# Designing a nanobody against a bacterial nicotinamide-nucleotide amidase

The target is a bacterial nicotinamide-nucleotide amidase, possibly just one domain of it.

Target sequence: MTSLENQLAKLLQDHGLIIGTVESATGGMIAERLTSVSGASKYFKGGLVTYHNELKIRLCGVRYETLLAYGAVSPQVAEEMAAGGRKALGVDICLSDSGIAGPGGESAGKPVGLFYIGLATPEGVWSRKFIFKGNRGENRGQAVAAALKWAVEHLANG

Starting nanobody (VHH), numbered sequentially along the chain: QVQLVESGGGLVQAGGSLRLSCAASGRTSSLSAMGWFRQAPGKEREFVAAILLLVGMTYYADSVKGRFTISRDNAKNTVYLQMNSLKPEDTAVYYCAAADDFDDLTIEEYYDYWGQGTQVTVSS

Predicted starting complex, target first:
Amino acid sequence: MTSLENQLAKLLQDHGLIIGTVESATGGMIAERLTSVSGASKYFKGGLVTYHNELKIRLCGVRYETLLAYGAVSPQVAEEMAAGGRKALGVDICLSDSGIAGPGGESAGKPVGLFYIGLATPEGVWSRKFIFKGNRGENRGQAVAAALKWAVEHLANG
Amino acid sequence: QVQLVESGGGLVQAGGSLRLSCAASGRTSSLSAMGWFRQAPGKEREFVAAILLLVGMTYYADSVKGRFTISRDNAKNTVYLQMNSLKPEDTAVYYCAAADDFDDLTIEEYYDYWGQGTQVTVSS
């Protein structure tokens, strides 16, 4: 079975598309997977790791009002990160994450393992919610897999 | 490690003005926000104003909006609180606070560093 990163690399190249990332809780692990494939510069332009909220504002144009209203771990912020990253990086597709990897960091209505993955393309901006049940490393790894799988699904359906 | 030192407090007549200063020292490049809180005798500490250091956006409690202005001088690592049209109810100890990262600028638990406080007394 071909890995998600190899499937995505092929789909991006077949469609002539360039991808970038804006990561928070995944810490650069999406970009690591994308660059683990030889020849990644043909489809991967770069990524941002916006770990502090001010960098989400400065680098991706996430609005403070969105952060205040919904918190960083929210569909709205994940979408703004993806859309802003697509624009800032000058790419066709941008994946983003915002989440609570654990062991702490939960709040009312936002348990450990909660992640929002964002996807921005020329057609639109979307987010998906996941609640993973692992430890910190497992939650981050599952978030990376979910992001890559979604990008594969999106491109394979087109 | 960030240290915050407030100055500029004192006694002033109602209707008057004061300017508070907060000088930051130490590892200040990590800071994203600075703000002011105040505590009147027998009351809980409450939010007054905050500024995002990199982008310069400002936020105010409703009770001071239009009368107080927060500003920054990044070259001096200093923020200021210009307090105009002071009222007796503005009497409090004013604390400078700073945060490496933030969620809600009005919530004191999100601030990592605190000054010693400076007294502002507004007489009628």

All structures and binding outcomes described here were predicted by computation, and none was measured.

## CDR3 and its neighbouring loops

The first trial combined Tyr59Arg in the binder's CDR2 with Phe102Lys in CDR3. For this variant, the interface with the target was predicted to bind worse than that of the starting design. Tyr59 had rested against the target's Tyr64. Phe102 had lain among target residues Asn53, Glu54, Ile57 and Tyr64, with its backbone hydrogen-bonded to Asn53. The variant could not be placed reliably on the target. Flexible, charged side chains are probably poor substitutes for aromatic rings on this partly hydrophobic surface, although the two mutations were not separated. The starting design remained the incumbent, the best design so far.

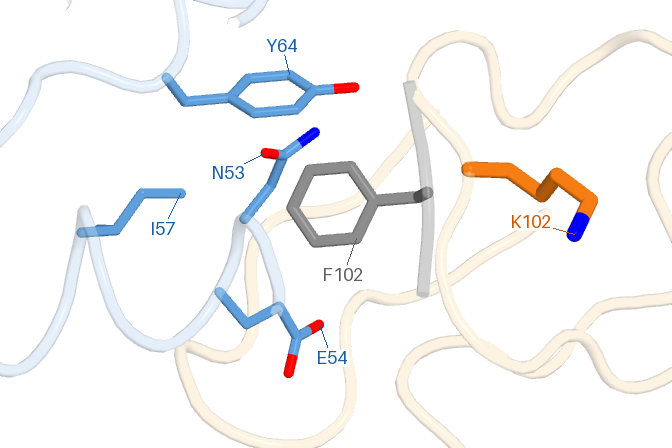
Phe102Lys beside target residues Asn53, Glu54, Ile57 and Tyr64, with the old side chain in gray, the new one in orange and the target's residues in blue. In every panel, a dashed line is a polar contact in that particular model; the text follows the consensus of the predictions, so the two can differ.

The second trial introduced Ser30Met in CDR1, Leu52Met in CDR2, and Leu105Val and Tyr110Glu in CDR3. This set outperformed the incumbent in the prediction. Leu52 had only grazed the target's Glu54 and Ile57, whereas Met52 settled against Ile57 and Tyr64, plausibly because its longer, unbranched chain could reach them. Val105 kept the leucine's contact with Tyr64 and added a hydrogen bond to it from the binder's backbone. Met30 merely brushed the target's His52, position 110 made no lasting contact in either form, and Phe102 stopped packing against the target's Asn53. The closer fit around Tyr64 is a likely explanation, but no single mutation can take the credit. All four were carried forward.

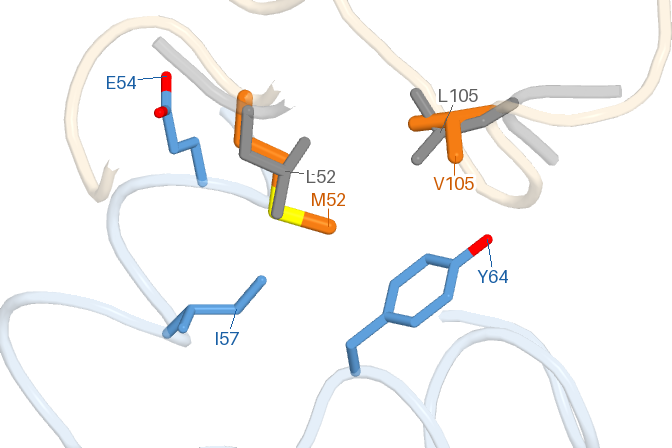
Leu52Met and Leu105Val with target residues Glu54, Ile57 and Tyr64.

Next came Asp103Glu in CDR3, which on this prediction would make binding much stronger. The aspartate had hydrogen-bonded to the target's Asn53. The glutamate instead lay against the target's Leu67 and Gly71 and formed a hydrogen bond to the backbone of Ala72, while the binder's Phe102 also gained contact with Leu67. Both side chains carry the same charge, so the benefit probably came from reach: an extra methylene let the carboxylate find a backbone partner in another target loop. Glu103 joined the incumbent.

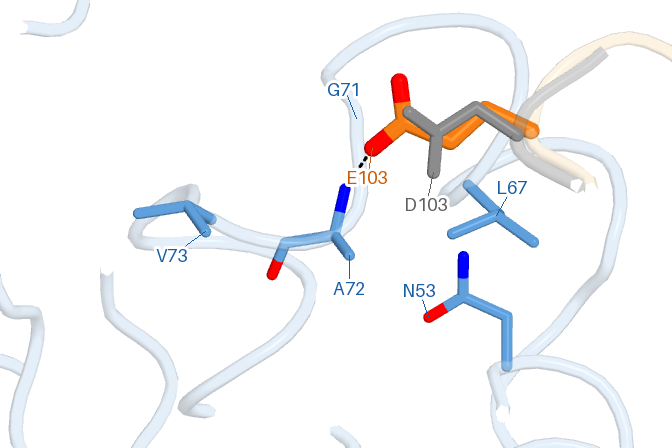
Asp103Glu with target residues Asn53, Leu67, Gly71, Ala72 and Val73.

The following trial paired Tyr59Val in CDR2 with Asp101Ala in CDR3, and predicted binding worsened sharply. Asp101 had nestled against the target's His52 and Asn53 and hydrogen-bonded to the backbone of Asn53, while Tyr59 had met the target's Tyr64. No dependable binding arrangement emerged for the variant. Alanine has no side-chain group to make that bond, and valine offers less reach and surface than a ring, so either loss could have mattered. Neither mutation was kept.

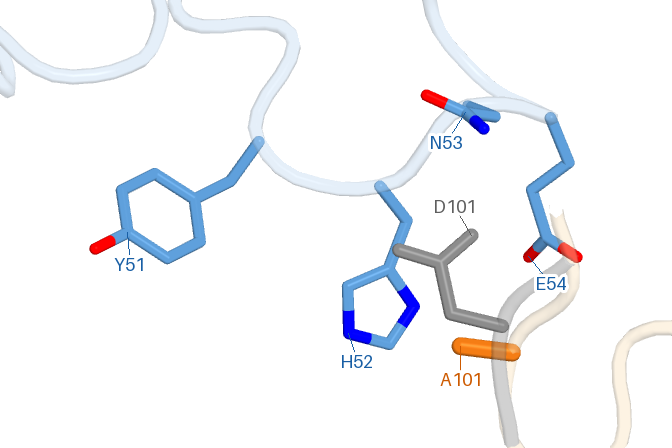
Asp101Ala with target residues Tyr51, His52, Asn53 and Glu54.

## The surface around the target's Glu54 and Ile57

For Ser32Ala, in CDR1, the modelled interface bound far worse. In the incumbent, Ser32 hydrogen-bonded to the target's His52 and sat snugly against Glu54. Alanine lost the bond and made only glancing contact with Glu54. Since the mutation removed nothing but a hydroxyl, this polar spot appears to suit a side chain that is both small and polar. The serine stayed.

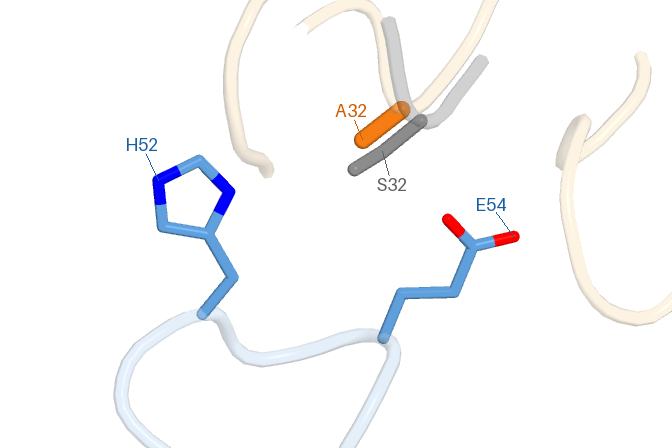
Ser32Ala with target residues His52 and Glu54.

Met52Asn, in CDR2, fell far short of the incumbent in predicted binding. The methionine had covered the target's Ile57 and Tyr64, and with asparagine the complex had no convincing geometry. A short polar amide probably could not replace a long nonpolar chain on this surface, since burying it would cost hydrogen bonds to water with little in return. Met52 was retained.

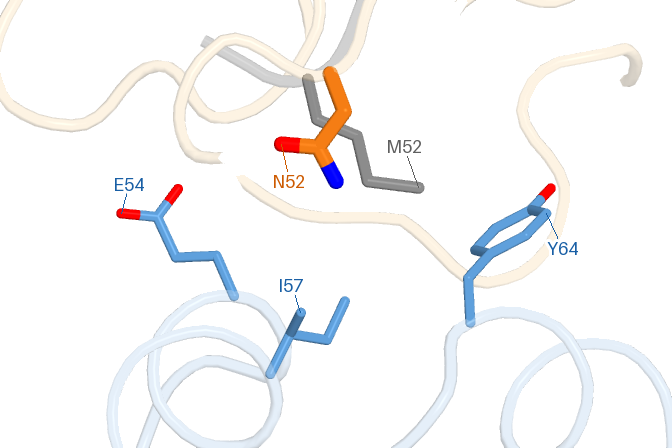
Met52Asn with target residues Glu54, Ile57 and Tyr64.

Back in CDR3, Phe102His would make binding much weaker, according to the prediction. The phenyl ring had been in contact with the target's Glu54, Ile57, Tyr64 and Leu67, and the histidine variant could not be positioned with any certainty. Histidine is also flat and aromatic, but it is smaller and has polar ring nitrogens. This suggests that aromaticity alone did not satisfy the site, and the mutation was discarded.

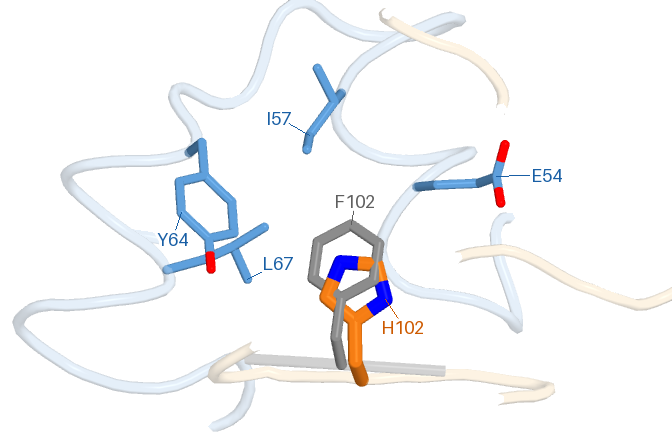
Phe102His with target residues Glu54, Ile57, Tyr64 and Leu67.

The same position was then tested with Phe102Tyr, and computed binding again dropped steeply. Tyrosine nevertheless reproduced the backbone hydrogen bond to the target's Asn53 and the packing against Glu54, Ile57, Tyr64 and Leu67, so the contacts do not explain the result. The added hydroxyl may have been crowded or left without a partner. Phenylalanine remained in place.

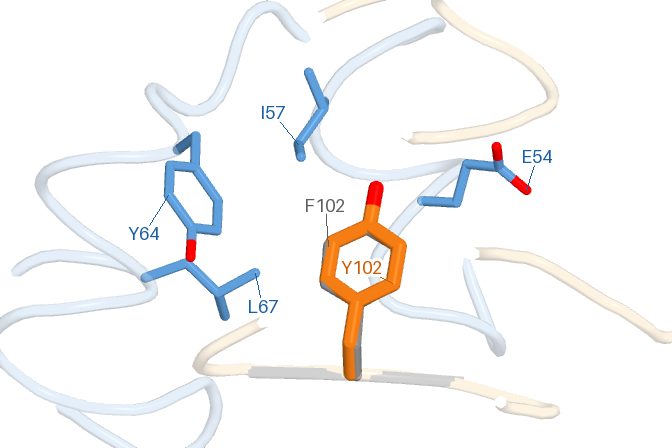
Phe102Tyr with target residues Glu54, Ile57, Tyr64 and Leu67.

## The interface rim and the contacts with His52 to Arg58

For Ile107Ala, farther along CDR3, the interface was predicted to bind better. Neither isoleucine nor alanine made sustained contact with the target, so there is no direct explanation at the interface. Trimming a bulky, branched side chain might have helped the loop adopt its bound shape, but that is conjecture. Ala107 became part of the incumbent.

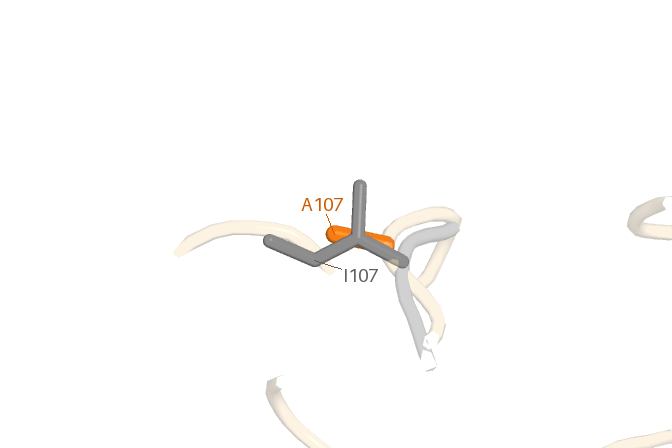
Ile107Ala, with no target residue near enough to be drawn.

The pair Leu54Ser in CDR2 and Asp101Glu in CDR3 underperformed the incumbent by a wide margin in the prediction. The binder's Leu54 had leaned on the target's Glu54 and Arg58, with its backbone hydrogen-bonded to Glu54. Serine kept only the packing against Glu54, and the neighbouring binder residue Val55 lost its own backbone bond to that glutamate. Glu101 preserved the aspartate's contacts with the target's His52 and Asn53 and even added a hydrogen bond to Asn53. Serine may have been too short to reach Arg58, or the longer acid may have strained CDR3. Whatever the cause, the extra hydrogen bond did not rescue the pair, and both mutations were dropped.

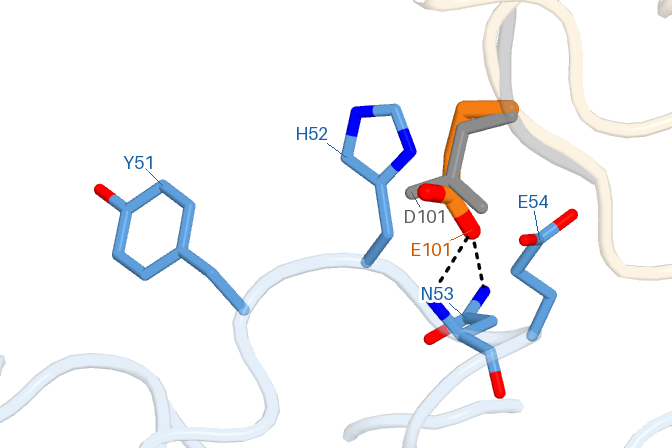
Asp101Glu with target residues Tyr51, His52, Asn53 and Glu54.

Together, Ala33Leu in CDR1 and Thr106Ser in CDR3 were expected to make binding stronger. Position 33 had no persistent contact with the target before or after, and Ser106 gave up the threonine's faint contact with the target's Tyr64. Elsewhere, the binder's Met57 in CDR2 came to rest against the target's Ile57. The effect therefore seems indirect, perhaps a small shift of the loops that improved hydrophobic packing, and it cannot be assigned to either mutation alone. Both were carried forward.

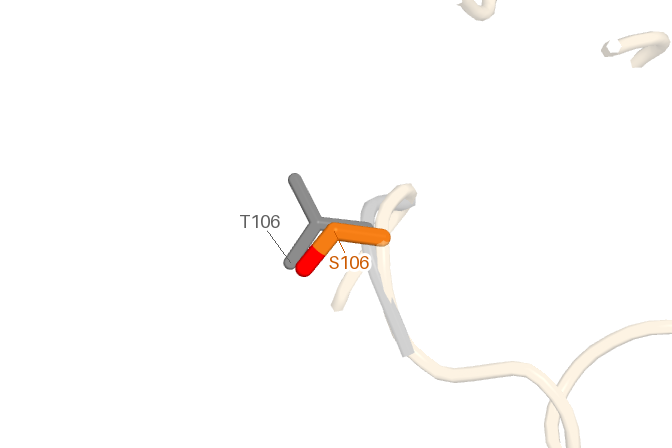
Thr106Ser, with no target residue within drawing range.

With Leu53Ile in CDR2, predicted binding held about steady. The binder's Leu53 had hydrogen-bonded to the target's Glu54 through its backbone, and isoleucine did the same. A main-chain contact can plausibly survive an exchange between side chains so alike in size and chemistry. The incumbent kept its leucine.

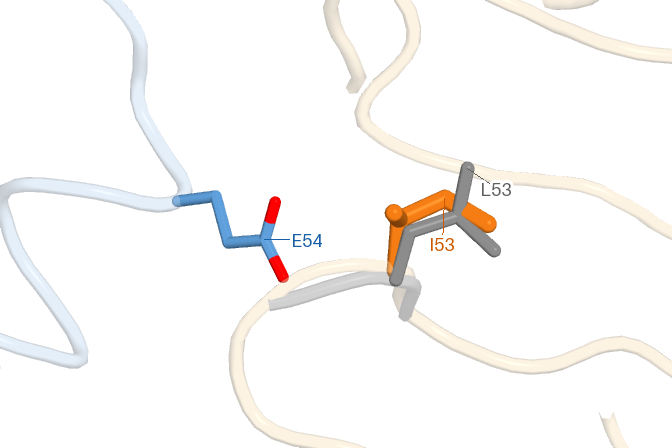
Leu53Ile with target residue Glu54.

## Where the three loops meet the target's helices

Another trial combined Met52Tyr, Leu53Tyr and Val55Trp in CDR2 with Asp104Ile in CDR3. This variant's interface was computed to bind far worse. In the incumbent, Met52 met the target's Ile57 and Tyr64, the backbones of Leu53 and Val55 bonded to Glu54, Val55 lay against Glu54 and Arg58, and Asp104 touched Leu68. The variant yielded no trustworthy complex. Three large rings in one short loop may have overcrowded a close-fitting surface. Isoleucine might seem a natural partner for the target's Leu68, but its own effect could not be read from this combination. None of the four was kept.

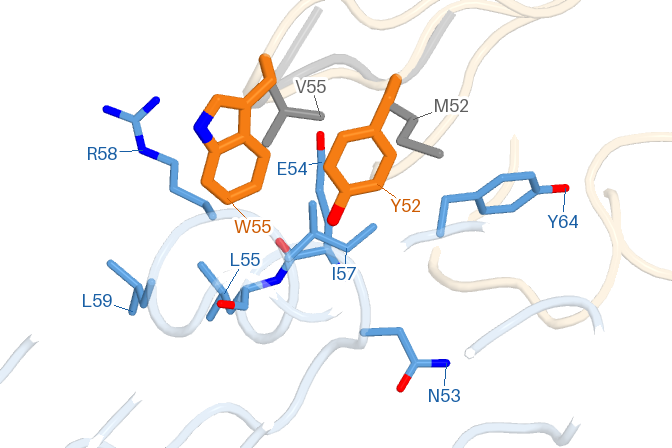
Met52Tyr and Val55Trp, with the variant laid onto the earlier design's pose, beside target residues including Glu54, Ile57, Arg58 and Tyr64.

Phe102Asn, in CDR3, ranked far below the incumbent in predicted binding. Asparagine preserved the backbone hydrogen bond to the target's Asn53 but lost the ring's packing against Glu54, Ile57 and Tyr64. The binder's Ser32 also lost its bond to the target's His52. Taken with the histidine and tyrosine variants, this suggests that the backbone bond was not enough and that the site favored a large, wholly nonpolar ring. Phe102 stayed.

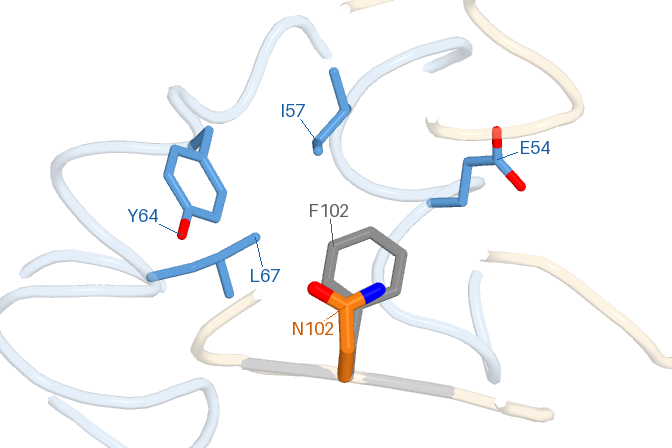
Phe102Asn with target residues Glu54, Ile57, Tyr64 and Leu67.

In the model, Ser32Tyr in CDR1 would make binding much weaker. Tyrosine lay against the target's His52 but gave up the serine's hydrogen bond to it and the contact with Glu54. The disturbance spread to the other loops: the binder's Leu53 lost its backbone bond to Glu54, and Phe102 came away from the target's Ile57 and Tyr64. The ring was probably too large for the space and displaced the binder. The mutation was set aside.

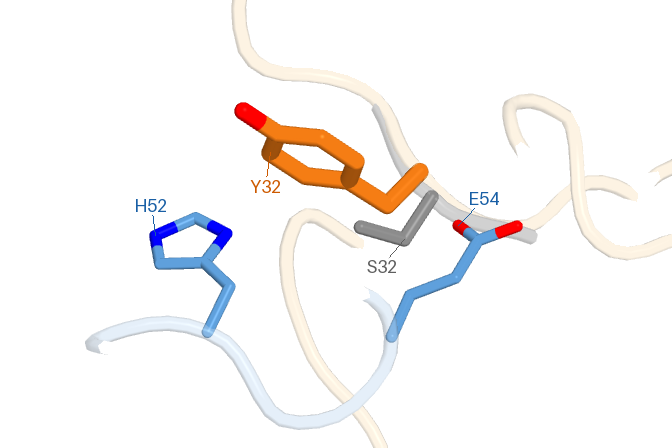
Ser32Tyr with target residues His52 and Glu54.

Leu54Lys, in CDR2, left computed binding essentially unchanged. Lysine maintained the leucine's packing against the target's Glu54 and Arg58, presumably through its long aliphatic stem. The backbone bonds from binder positions 53, 54 and 55 to Glu54 disappeared, as did the bond from Ser32 to the target's His52, while the binder's Asp101 gained a bond to the backbone of Glu54. These hydrogen bonds thus seemed able to rearrange at little net cost when the packing survived. Placing a positive charge near the glutamate brought no evident gain, perhaps because the target's Arg58 was also close. Leu54 remained.

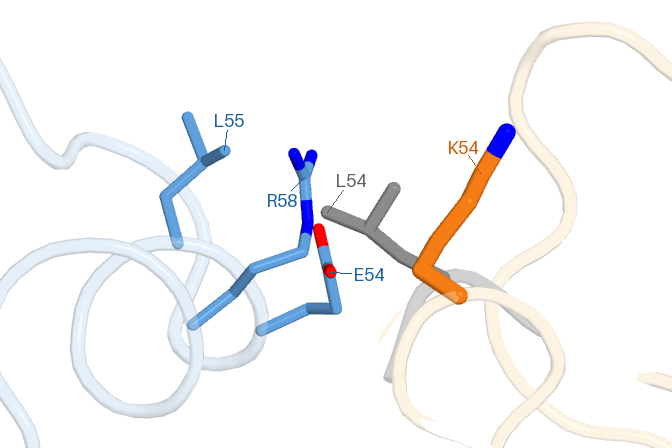
Leu54Lys with target residues Glu54, Leu55 and Arg58.

For Ser32Asn in CDR1 combined with Val55Tyr in CDR2, the interface was predicted to bind far worse. Asn32 kept the serine's hydrogen bond to the target's His52 and its contact with Glu54. Tyr55, however, only skimmed the target's Glu54 and Arg58, where valine had fitted closely. The backbone bonds from binder positions 53 to 55 to Glu54 were lost, and this time Leu54 also parted from Arg58. That pattern points to the bulky tyrosine prying CDR2 away, although a cost from the larger residue at position 32 cannot be excluded. Neither mutation was adopted.

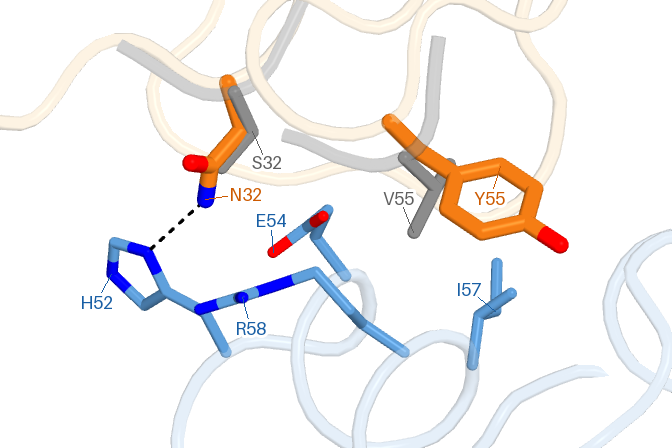
Ser32Asn and Val55Tyr with target residues His52, Glu54, Ile57 and Arg58.

## The interface as a whole

The best design overall carried Ser30Met, Ala33Leu, Leu52Met, Asp103Glu, Leu105Val, Thr106Ser, Ile107Ala and Tyr110Glu. It was predicted to bind far better than the starting nanobody, and its interface was modelled with confidence.

Final sequence: QVQLVESGGGLVQAGGSLRLSCAASGRTSMLSLMGWFRQAPGKEREFVAAIMLLVGMTYYADSVKGRFTISRDNAKNTVYLQMNSLKPEDTAVYYCAAADDFEDVSAEEEYDYWGQGTQVTVSS

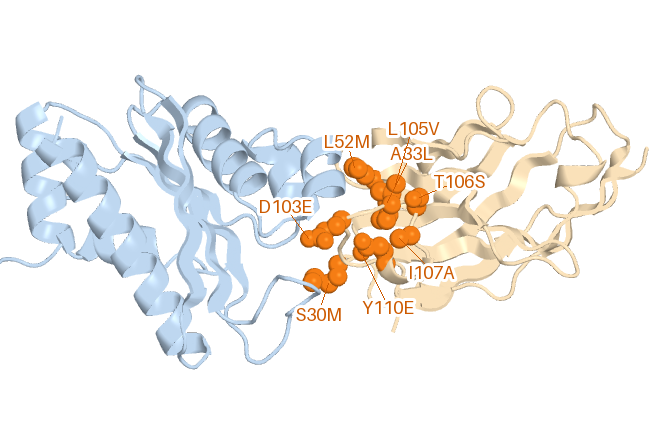
The whole final complex, with the target in pale blue, the binder in pale orange and the side chains that differ from the start as orange spheres.

The predictions favor nonpolar cover for the target's Ile57 and Tyr64. On the binder, that means phenylalanine at 102 and a long, flexible methionine at 52, supported by Met57, Tyr59 and Val105, with Asp104 meeting the target's Leu68 nearby.

Around this patch, they favor polar groups of the right length: a small serine at 32 beside the target's His52 and Glu54, aspartate at 101 against His52 and Asn53, and glutamate at 103 to reach the backbone of Ala72. Along the target's Glu54 and Arg58, they favor a close-lying CDR2, with leucine or isoleucine at 53, leucine or lysine at 54 and a compact valine at 55. Just outside the interface, alanine is preferred to isoleucine at 107.

The predictions argue against polar groups at binder position 102, even a single hydroxyl, against a short polar residue at 52, and against either removing the hydroxyl or adding a ring at 32. Bulky aromatics at 52, 53 and 55, and the loss of Tyr59 or Asp101, also look unfavorable, though those were tested only in combination.